The target is the flagellar protein FlgN from a Bacillota bacterium.

Target sequence: MGQEARERVGTGEAAVSLSPDLFQELLDLLASETEVVTVLLGAAEKAQKAIIEDDPAAIEAAAAEEADLFRELEEWESRRLRCMEGIEKELADAGFAKEDDVPLTLKKLAGLLPEGDRARLLEQGSKLRDVAFRLQEVNLLNAVLLRHSVTLNNYCLSLLTGDTGQTIYGEPGKRDRSGYQHGRLDARA

Starting minibinder sequence: SIERLKKALRIFEIIHAFWILAVYDEDEAEEVEEEIDELAEEPDESEEARELAKSMRKVYISLISL

Predicted structure:
Amino acid sequence: MGQEARERVGTGEAAVSLSPDLFQELLDLLASETEVVTVLLGAAEKAQKAIIEDDPAAIEAAAAEEADLFRELEEWESRRLRCMEGIEKELADAGFAKEDDVPLTLKKLAGLLPEGDRARLLEQGSKLRDVAFRLQEVNLLNAVLLRHSVTLNNYCLSLLTGDTGQTIYGEPGKRDRSGYQHGRLDARA
Amino acid sequence: SIERLKKALRIFEIIHAFWILAVYDEDEAEEVEEEIDELAEEPDESEEARELAKSMRKVYISLISL
Repeated sequence: MGQEARERVGTGEAAVSLSPDLFQELLDLLASETEVVTVLLGAAEKAQKAIIEDDPAAIEAAAAEEADLFRELEEWESRRLRCMEGIEKELADAGFAKEDDVPLTLKKLAGLLPEGDRARLLEQGSKLRDVAFRLQEVNLLNAVLLRHSVTLNNYCLSLLTGDTGQTIYGEPGKRDRSGYQHGRLDARA
Repeated sequence: SIERLKKALRIFEIIHAFWILAVYDEDEAEEVEEEIDELAEEPDESEEARELAKSMRKVYISLISL
């Protein structure tokens, strides 16, 4: 039985040929994470609508949905990290020298792959990063909107109880008390 | 109803603080981390938010390694 004549030495750069099963598993895991984050983005957008419409039950439901989805994302992430460990072992067995104690990143892995595989990996990683960034933007705005809604409700409650002089928002200027220093990040009644 | 809004606000503030920690520079991350710790000082009301923040930070650190 002769040698493989199609893979000639010196026709291209030295690129690692990963186990096709491991590489495909990595792509599938990145796609799965991207899908979960996309669902998270939908839940965050529902929460934004509920906050704008002042619907407390819808707000709570959307927040609970986000919490559940983050737990699911953690499971997918653990699987991806284990897959990356398998890839690192395959690279080590193939004799690739890499930095000690430095975890393998997708960018480093992509640099070792043939161009076709490299493009597929970087595209999938970019999709995940893009949707995660959009989720962050929506959640940032939601936090601000929700804080304003709670602050207004607390003010209205203060009016009904006759305690208007101690509203969180009604204190002018700086004082030695820290009444305003934590108002943006603390949920206050 | 106000209690529901307070709880939801805490959850979203933890999420927001964690996203800031994940994408902004180290000085802002340290400041936000201290604020997260202050929010978590009330175990009964903060337990869900604390667990969510831990999950989010763990996942985000892993995503940075992409």

All structures here are modeled, and every effect on binding is a prediction drawn from them.

The first mutant carries Arg4Met, Arg10Gln, Met56Leu and Leu66Phe, and predicted binding deteriorates against the starting design, our initial baseline. No reliable pose emerges. In the baseline, binder Arg4 forms a salt bridge with target Glu60, Met56 packs against target Phe70, and Leu66 rests on target Leu106 and Leu128. Methionine cannot supply the salt bridge, and phenylalanine may crowd the leucines, but these effects cannot be separated.

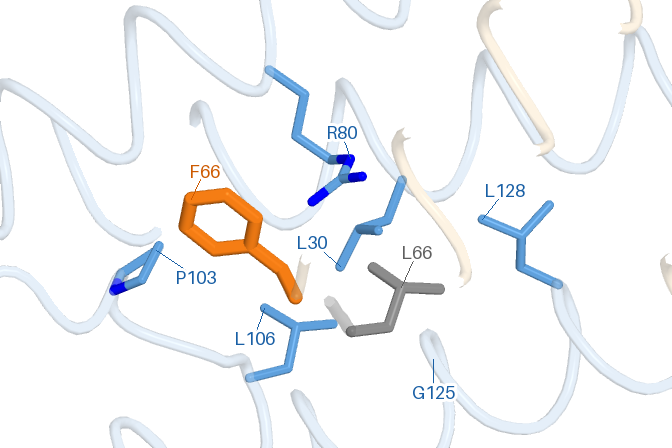
Leu66Phe, laid onto the baseline pose near target Leu106 and Leu128, with the old side chain gray, the new one orange and target residues blue. Throughout, dashed lines are the polar contacts of just the one model drawn; some don't hold up in repeat predictions, and the text doesn't count them.

For Ile15Asn with Val59Ile, the prediction is a setback, and the binder cannot be placed reliably. Baseline Val59 lies against target Leu73 and Glu74, while Ile15 has no steady partner. Isoleucine adds just one carbon to valine, whereas asparagine makes a nonpolar position polar and may weaken helix 1.

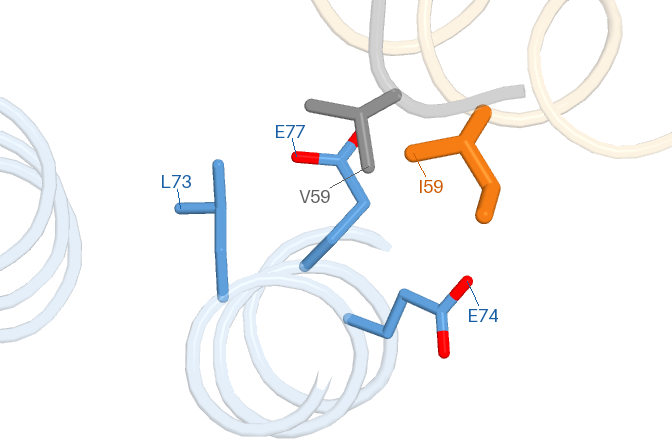
Val59Ile beside target Leu73, Glu74 and Glu77.

Grafting Ala8Phe and Leu66Val onto the baseline loosens its predicted grip, leaving the pose uncertain. Binder Ala8 only grazes target Ile59, and there may be no room for a ring. The shorter valine may also fall short of target Leu106 and Leu128.

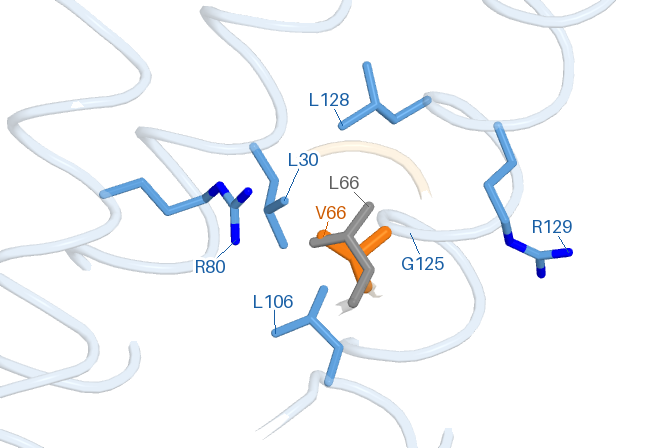
Leu66Val near target Leu106, Leu128 and Arg129.

The mutant bearing Met56Phe and Leu63Trp is expected to engage the target less tightly than the baseline, and it finds no dependable pose. The original helix 3 residues contact target Phe70 and Leu128, respectively. Both replacements remain hydrophobic, so their bulk and rigidity are plausible liabilities.

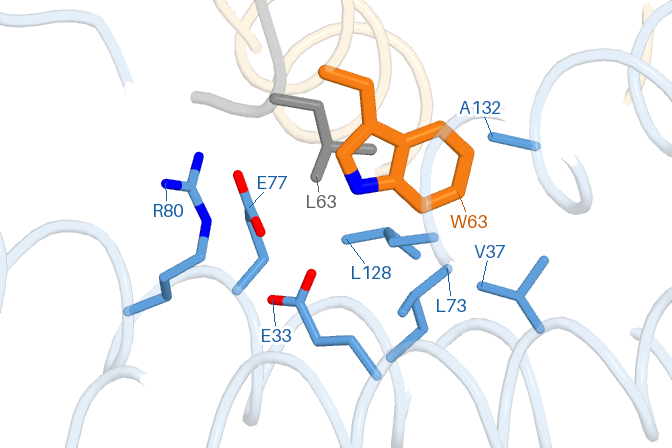
Leu63Trp among target Leu73, Glu77, Leu128 and Ala132.

Together, Glu13Phe, His16Tyr, Trp19Asn and Ser62Asn seem to leave predicted affinity about intact. Binder Phe13 packs on target Arg147, and Tyr16 reaches beyond target Ala143 to hydrogen-bond with Glu66. However, binder Asn19 lacks tryptophan's packing on target Phe70 and Leu135, and Asn62 bonds to target Glu77 but no longer Arg80. Gains and losses may cancel, and the baseline stays.

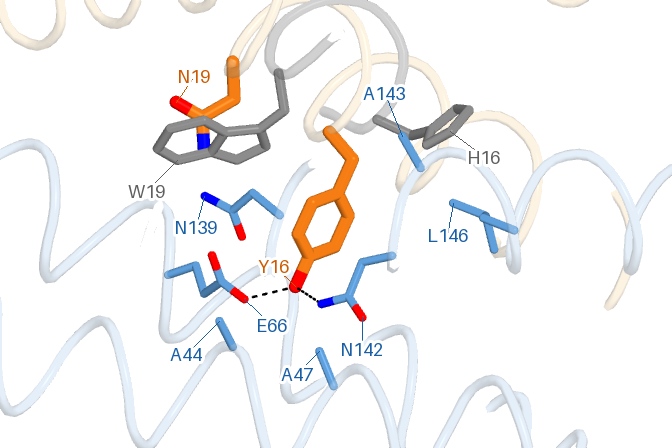
His16Tyr and Trp19Asn, with the old binder laid onto the new pose, near target Glu66, Asn139 and Ala143.

The model says that Leu5Met, Glu35Met, Val59Ile and Ser62Gly strengthen the interface. The pose shifts. Where binder Leu5 touched target Pro56, the longer, flexible methionine also reaches Ile59, Leu146, Ser149 and Val150. Binder Ile59 adds target Phe70 to its partners, Gly62 bonds to target Arg80 through its backbone, and Met35 makes no steady contact. Fuller nonpolar packing probably helps. Binder Ile15 now meets target Phe70 too, which hints that Ile15Asn was the liability when paired with Val59Ile. All four replacements enter the baseline.

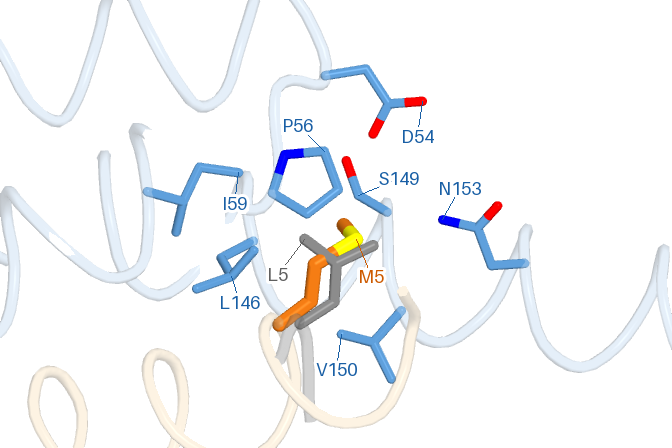
Leu5Met among target Pro56, Ile59, Leu146 and Val150.

Here is the takeaway for Met5Leu, Phe12Ser, Tyr24Ala and Asp44Lys: predicted binding deteriorates. In a shifted pose, binder Leu5 holds none of methionine's contacts. Ser12 merely brushes target Leu146, where phenylalanine also covered Ala47 and Ala63, and Ala24 loses target Phe133. Binder position 44, in a loop, has no steady partner either way. Lost hydrophobic packing is the likely cause.

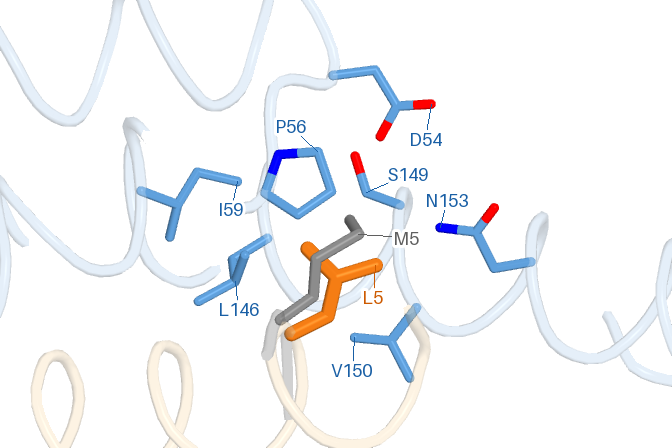
Met5Leu near target Pro56, Ile59, Leu146 and Val150.

For Ile2Ser, His16Asn, Ile20Asp and Ser55Ile, the prediction is an improvement. Binder Asn16 retains contact with target Leu140 and hydrogen-bonds to the backbone of Asn139. Binder Asp20 bonds to target Gln136, which isoleucine only leaned on. Conversely, binder Ile55 trades a hydrogen bond to target Glu74 for packing on Phe70, Arg71 and Glu74. Better matching of polar and nonpolar groups apparently outweighs the loss of binder Ile2's packing around target Val150 and Leu157. This mutant becomes the baseline.

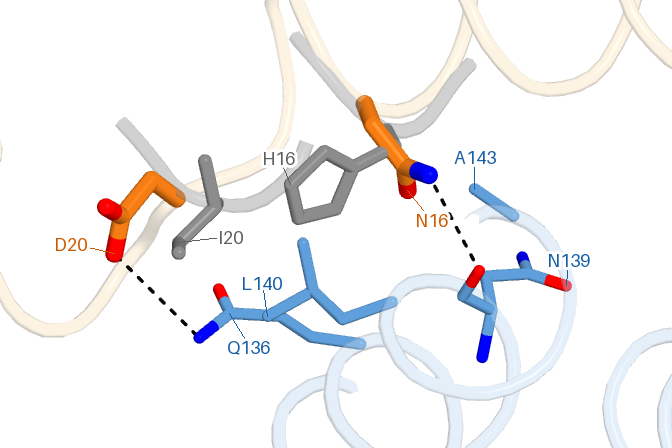
His16Asn and Ile20Asp beside target Gln136, Asn139 and Leu140.

Adding Met56Phe and Arg57Met to the baseline loosens its predicted grip. Binder Phe56 still packs on target Phe70, and position 57 has no steady contact before or after. Far away, binder Arg4 slips off target Pro56 and Ala57. The local contacts do not explain the result.

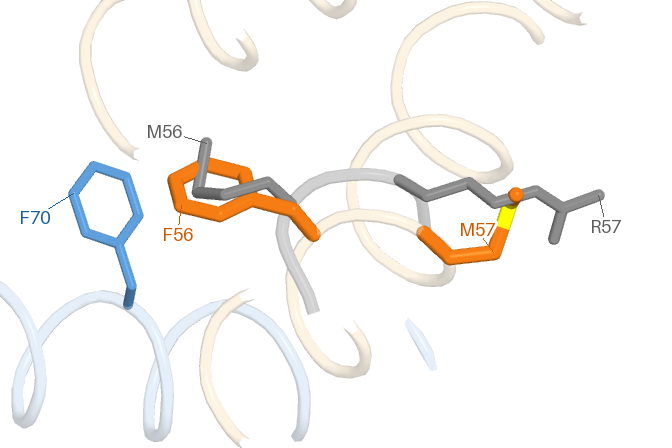
Met56Phe and Arg57Met, shown with target Phe70.

The mutant bearing Phe12Gln and Gly62Asn is predicted to bind far less tightly than the baseline. Binder Phe12 nestles among target Ala47, Ala63, Glu66, Asn139, Asn142, Ala143 and Leu146, whereas glutamine retains only Leu146. Binder Asn62 bonds to target Glu77 instead of Arg80. Since Asn62 appeared earlier in a neutral mutant, losing the ring is the likelier cause.

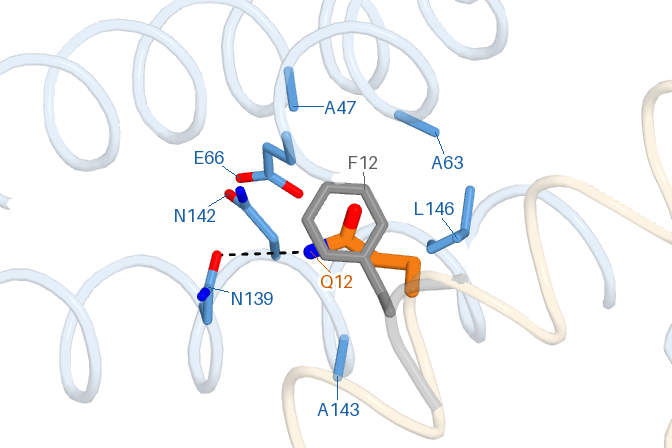
Phe12Gln among target Ala47, Ala63, Ala143 and Leu146.

Asp20Leu with Leu66Ser seems to diminish predicted affinity sharply, and no trustworthy pose remains. Leucine cannot reproduce binder Asp20's hydrogen bond to target Gln136. Serine, small and polar, is a poor substitute for binder Leu66 against target Leu106, Leu128 and Arg129. Either loss could matter.

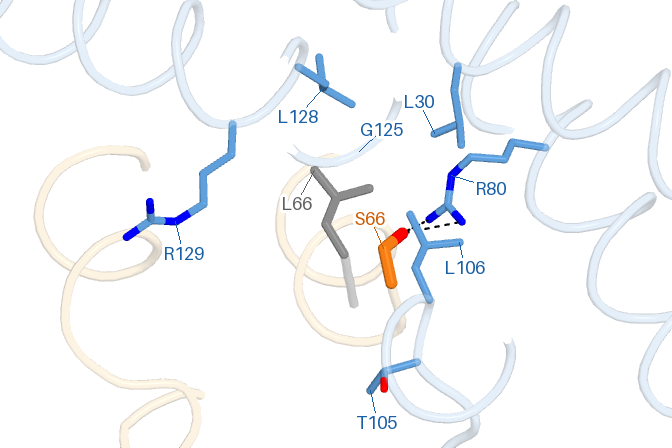
Leu66Ser near target Leu106, Leu128 and Arg129.

According to the model, Lys7Arg, Asn16Pro, Gly62Gln and Leu66Ala greatly weaken the interface, leaving no reliable placement. Arginine could in principle preserve binder Lys7's salt bridge to target Glu60. Proline, however, cannot make asparagine's bond to target Asn139 and probably distorts helix 1. Glutamine adds bulk near target Arg80, and alanine removes most of the binder's terminal side chain.

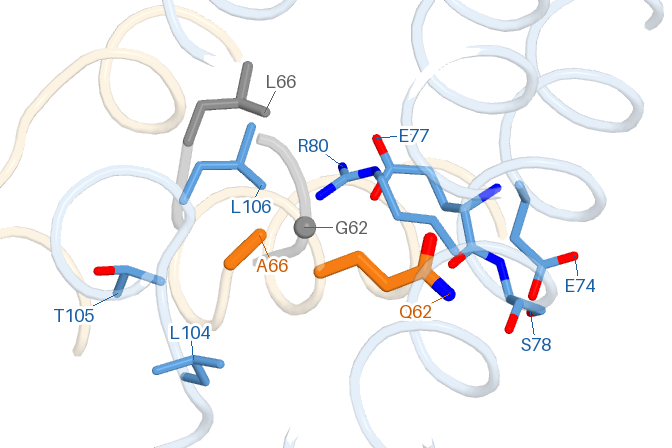
Leu66Ala and Gly62Gln, laid onto the baseline pose, near target Glu77, Arg80 and Leu106.

The takeaway for Arg4Lys with Ala8Ile is that predicted binding improves. Binder Lys4 keeps the salt bridge to target Glu60 but releases Pro56 and Ala57. Binder Ile8 packs on target Glu60, where alanine touched Ile59. Further along, binder Trp19 gains target Val37 and Leu73, and Val23 gains target Ala132, although binder Lys7 loses its salt bridge. Helix 1 may simply seat better. Both replacements join the baseline.

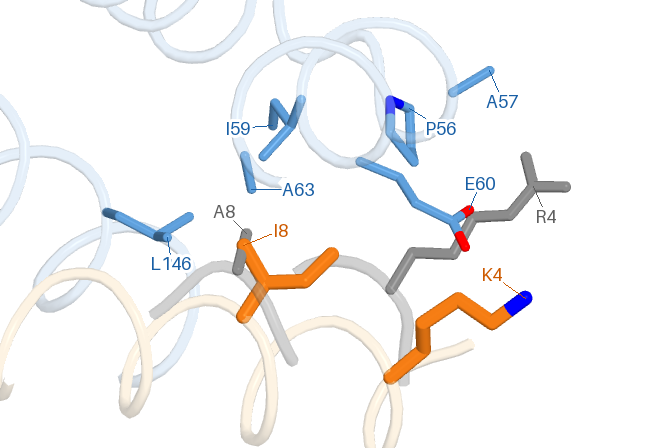
Ala8Ile and Arg4Lys near target Pro56, Ile59 and Glu60.

For Lys6Arg, Glu13Leu, Leu39Phe and Ser65Ala, the prediction is a large setback. The pose shifts, and none of the new residues holds a steady contact. Binder Glu13's salt bridge to target Arg147 disappears, as do Ser65's bonds to target Arg80 and the Leu106 backbone, and Lys6's packing on target Val150. Binder Leu39 had only grazed the target. Removing polar links from two helices may let the binder slide.

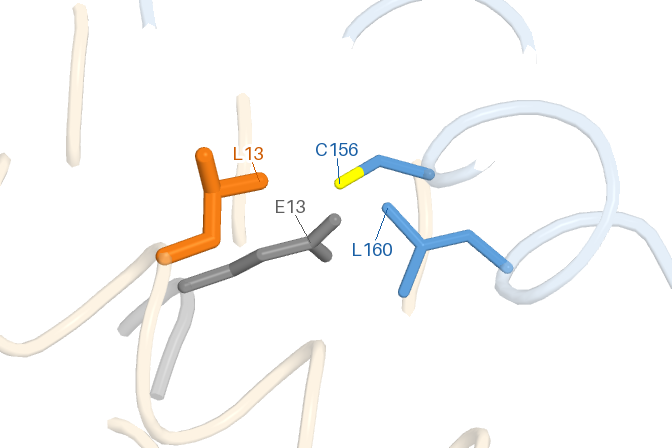
Glu13Leu, with the old binder laid onto the new pose, near target Cys156 and Leu160.

Introducing Asp20Lys, Glu34Ser, Glu38Asn and Met56Ala greatly loosens the baseline's predicted grip. Binder Asp20 pairs with both Gln136 and Arg184 of the target; lysine engages neither and may be repelled by the arginine. The helix 2 replacements give up contact with target Tyr180, while binder Ala56 still touches target Phe70. Charge reversal is a plausible cause, though it is not isolated.

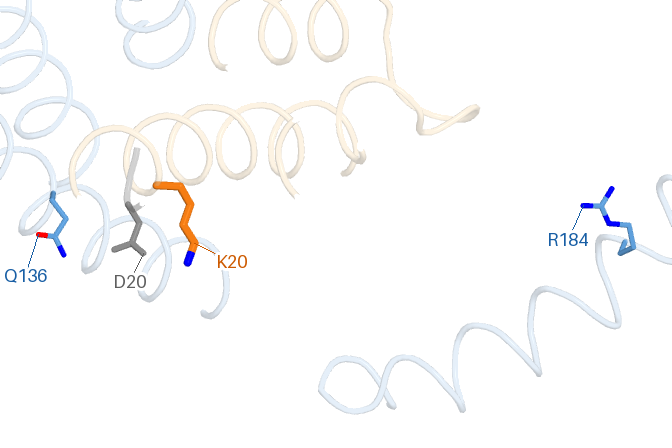
Asp20Lys beside target Gln136 and Arg184.

The mutant bearing Lys6Gln, Arg10Lys, Tyr24Ala and Met56Asn is expected to engage the target far less tightly than the baseline. Binder Gln6 and Asn56 still contact target Val150 and Phe70, respectively, though a polar amide probably suits that ring poorly. Binder Lys10 loses arginine's hydrogen bond to the backbone of target Leu185, so charge alone does not preserve that contact. Binder Ala24 leaves target Phe133, and neighboring Val23 loses target Ala132.

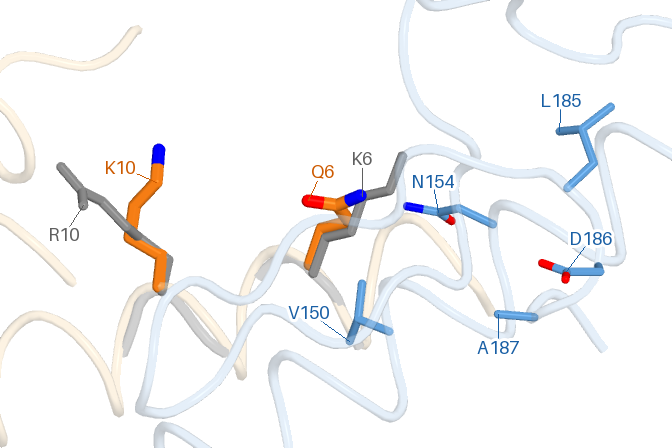
Lys6Gln and Arg10Lys near target Val150, Asn154 and Leu185.

The best design is therefore the baseline established by Arg4Lys and Ala8Ile, which also carries Ile2Ser, Leu5Met, His16Asn, Ile20Asp, Glu35Met, Ser55Ile, Val59Ile and Ser62Gly. Its modeled interface is confident, and it is predicted to bind far better than the starting design.

Final sequence: SSEKMKKILRIFEIINAFWDLAVYDEDEAEEVEEMIDELAEEPDESEEARELAKIMRKIYIGLISL

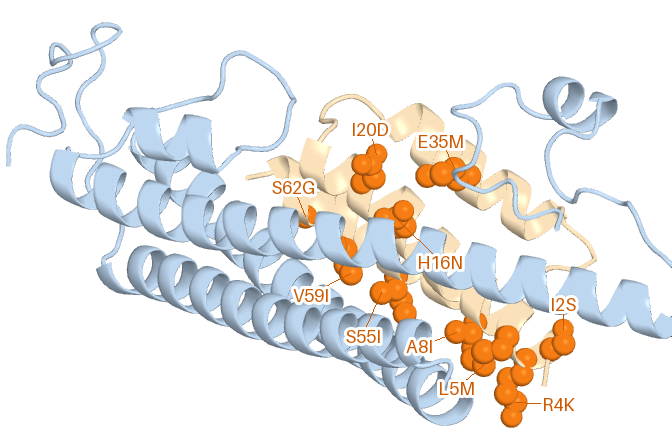
The final complex, with the target pale blue, the binder pale orange and side chains that differ from the start as orange spheres.

The predictions favor a hydrophobic face built from binder helices 1 and 3, although every replacement was tested alongside others. On helix 1, they favor flexible Met5 against target Pro56 and Ile59, aromatic Phe12 against target Ala47, Ala63 and Leu146, and Tyr24 against target Phe133. Binder Trp19 packs broadly from target Val37 to Leu135, though one earlier mutant absorbed its loss. Aliphatic side chains at binder positions 15, 55, 56 and 59 surround target Phe70, while binder Leu63 and Leu66 cover target Leu128.

Around this face, the predictions favor matched polar partners: binder Lys4 with target Glu60, Arg10 with the target's Leu185 backbone, Glu13 with target Arg147, Asn16 near target Asn139, and Asp20 with target Gln136 and Arg184. Small binder residues at 62 and 65 suit target Arg80.

In the binder, the predictions argue against a polar residue at 12, proline within helix 1, a nonpolar or positive substitute for Asp20, and trimming Tyr24. Every mutant that replaces Met56 or Leu66, whether with something larger or smaller, also fares worse.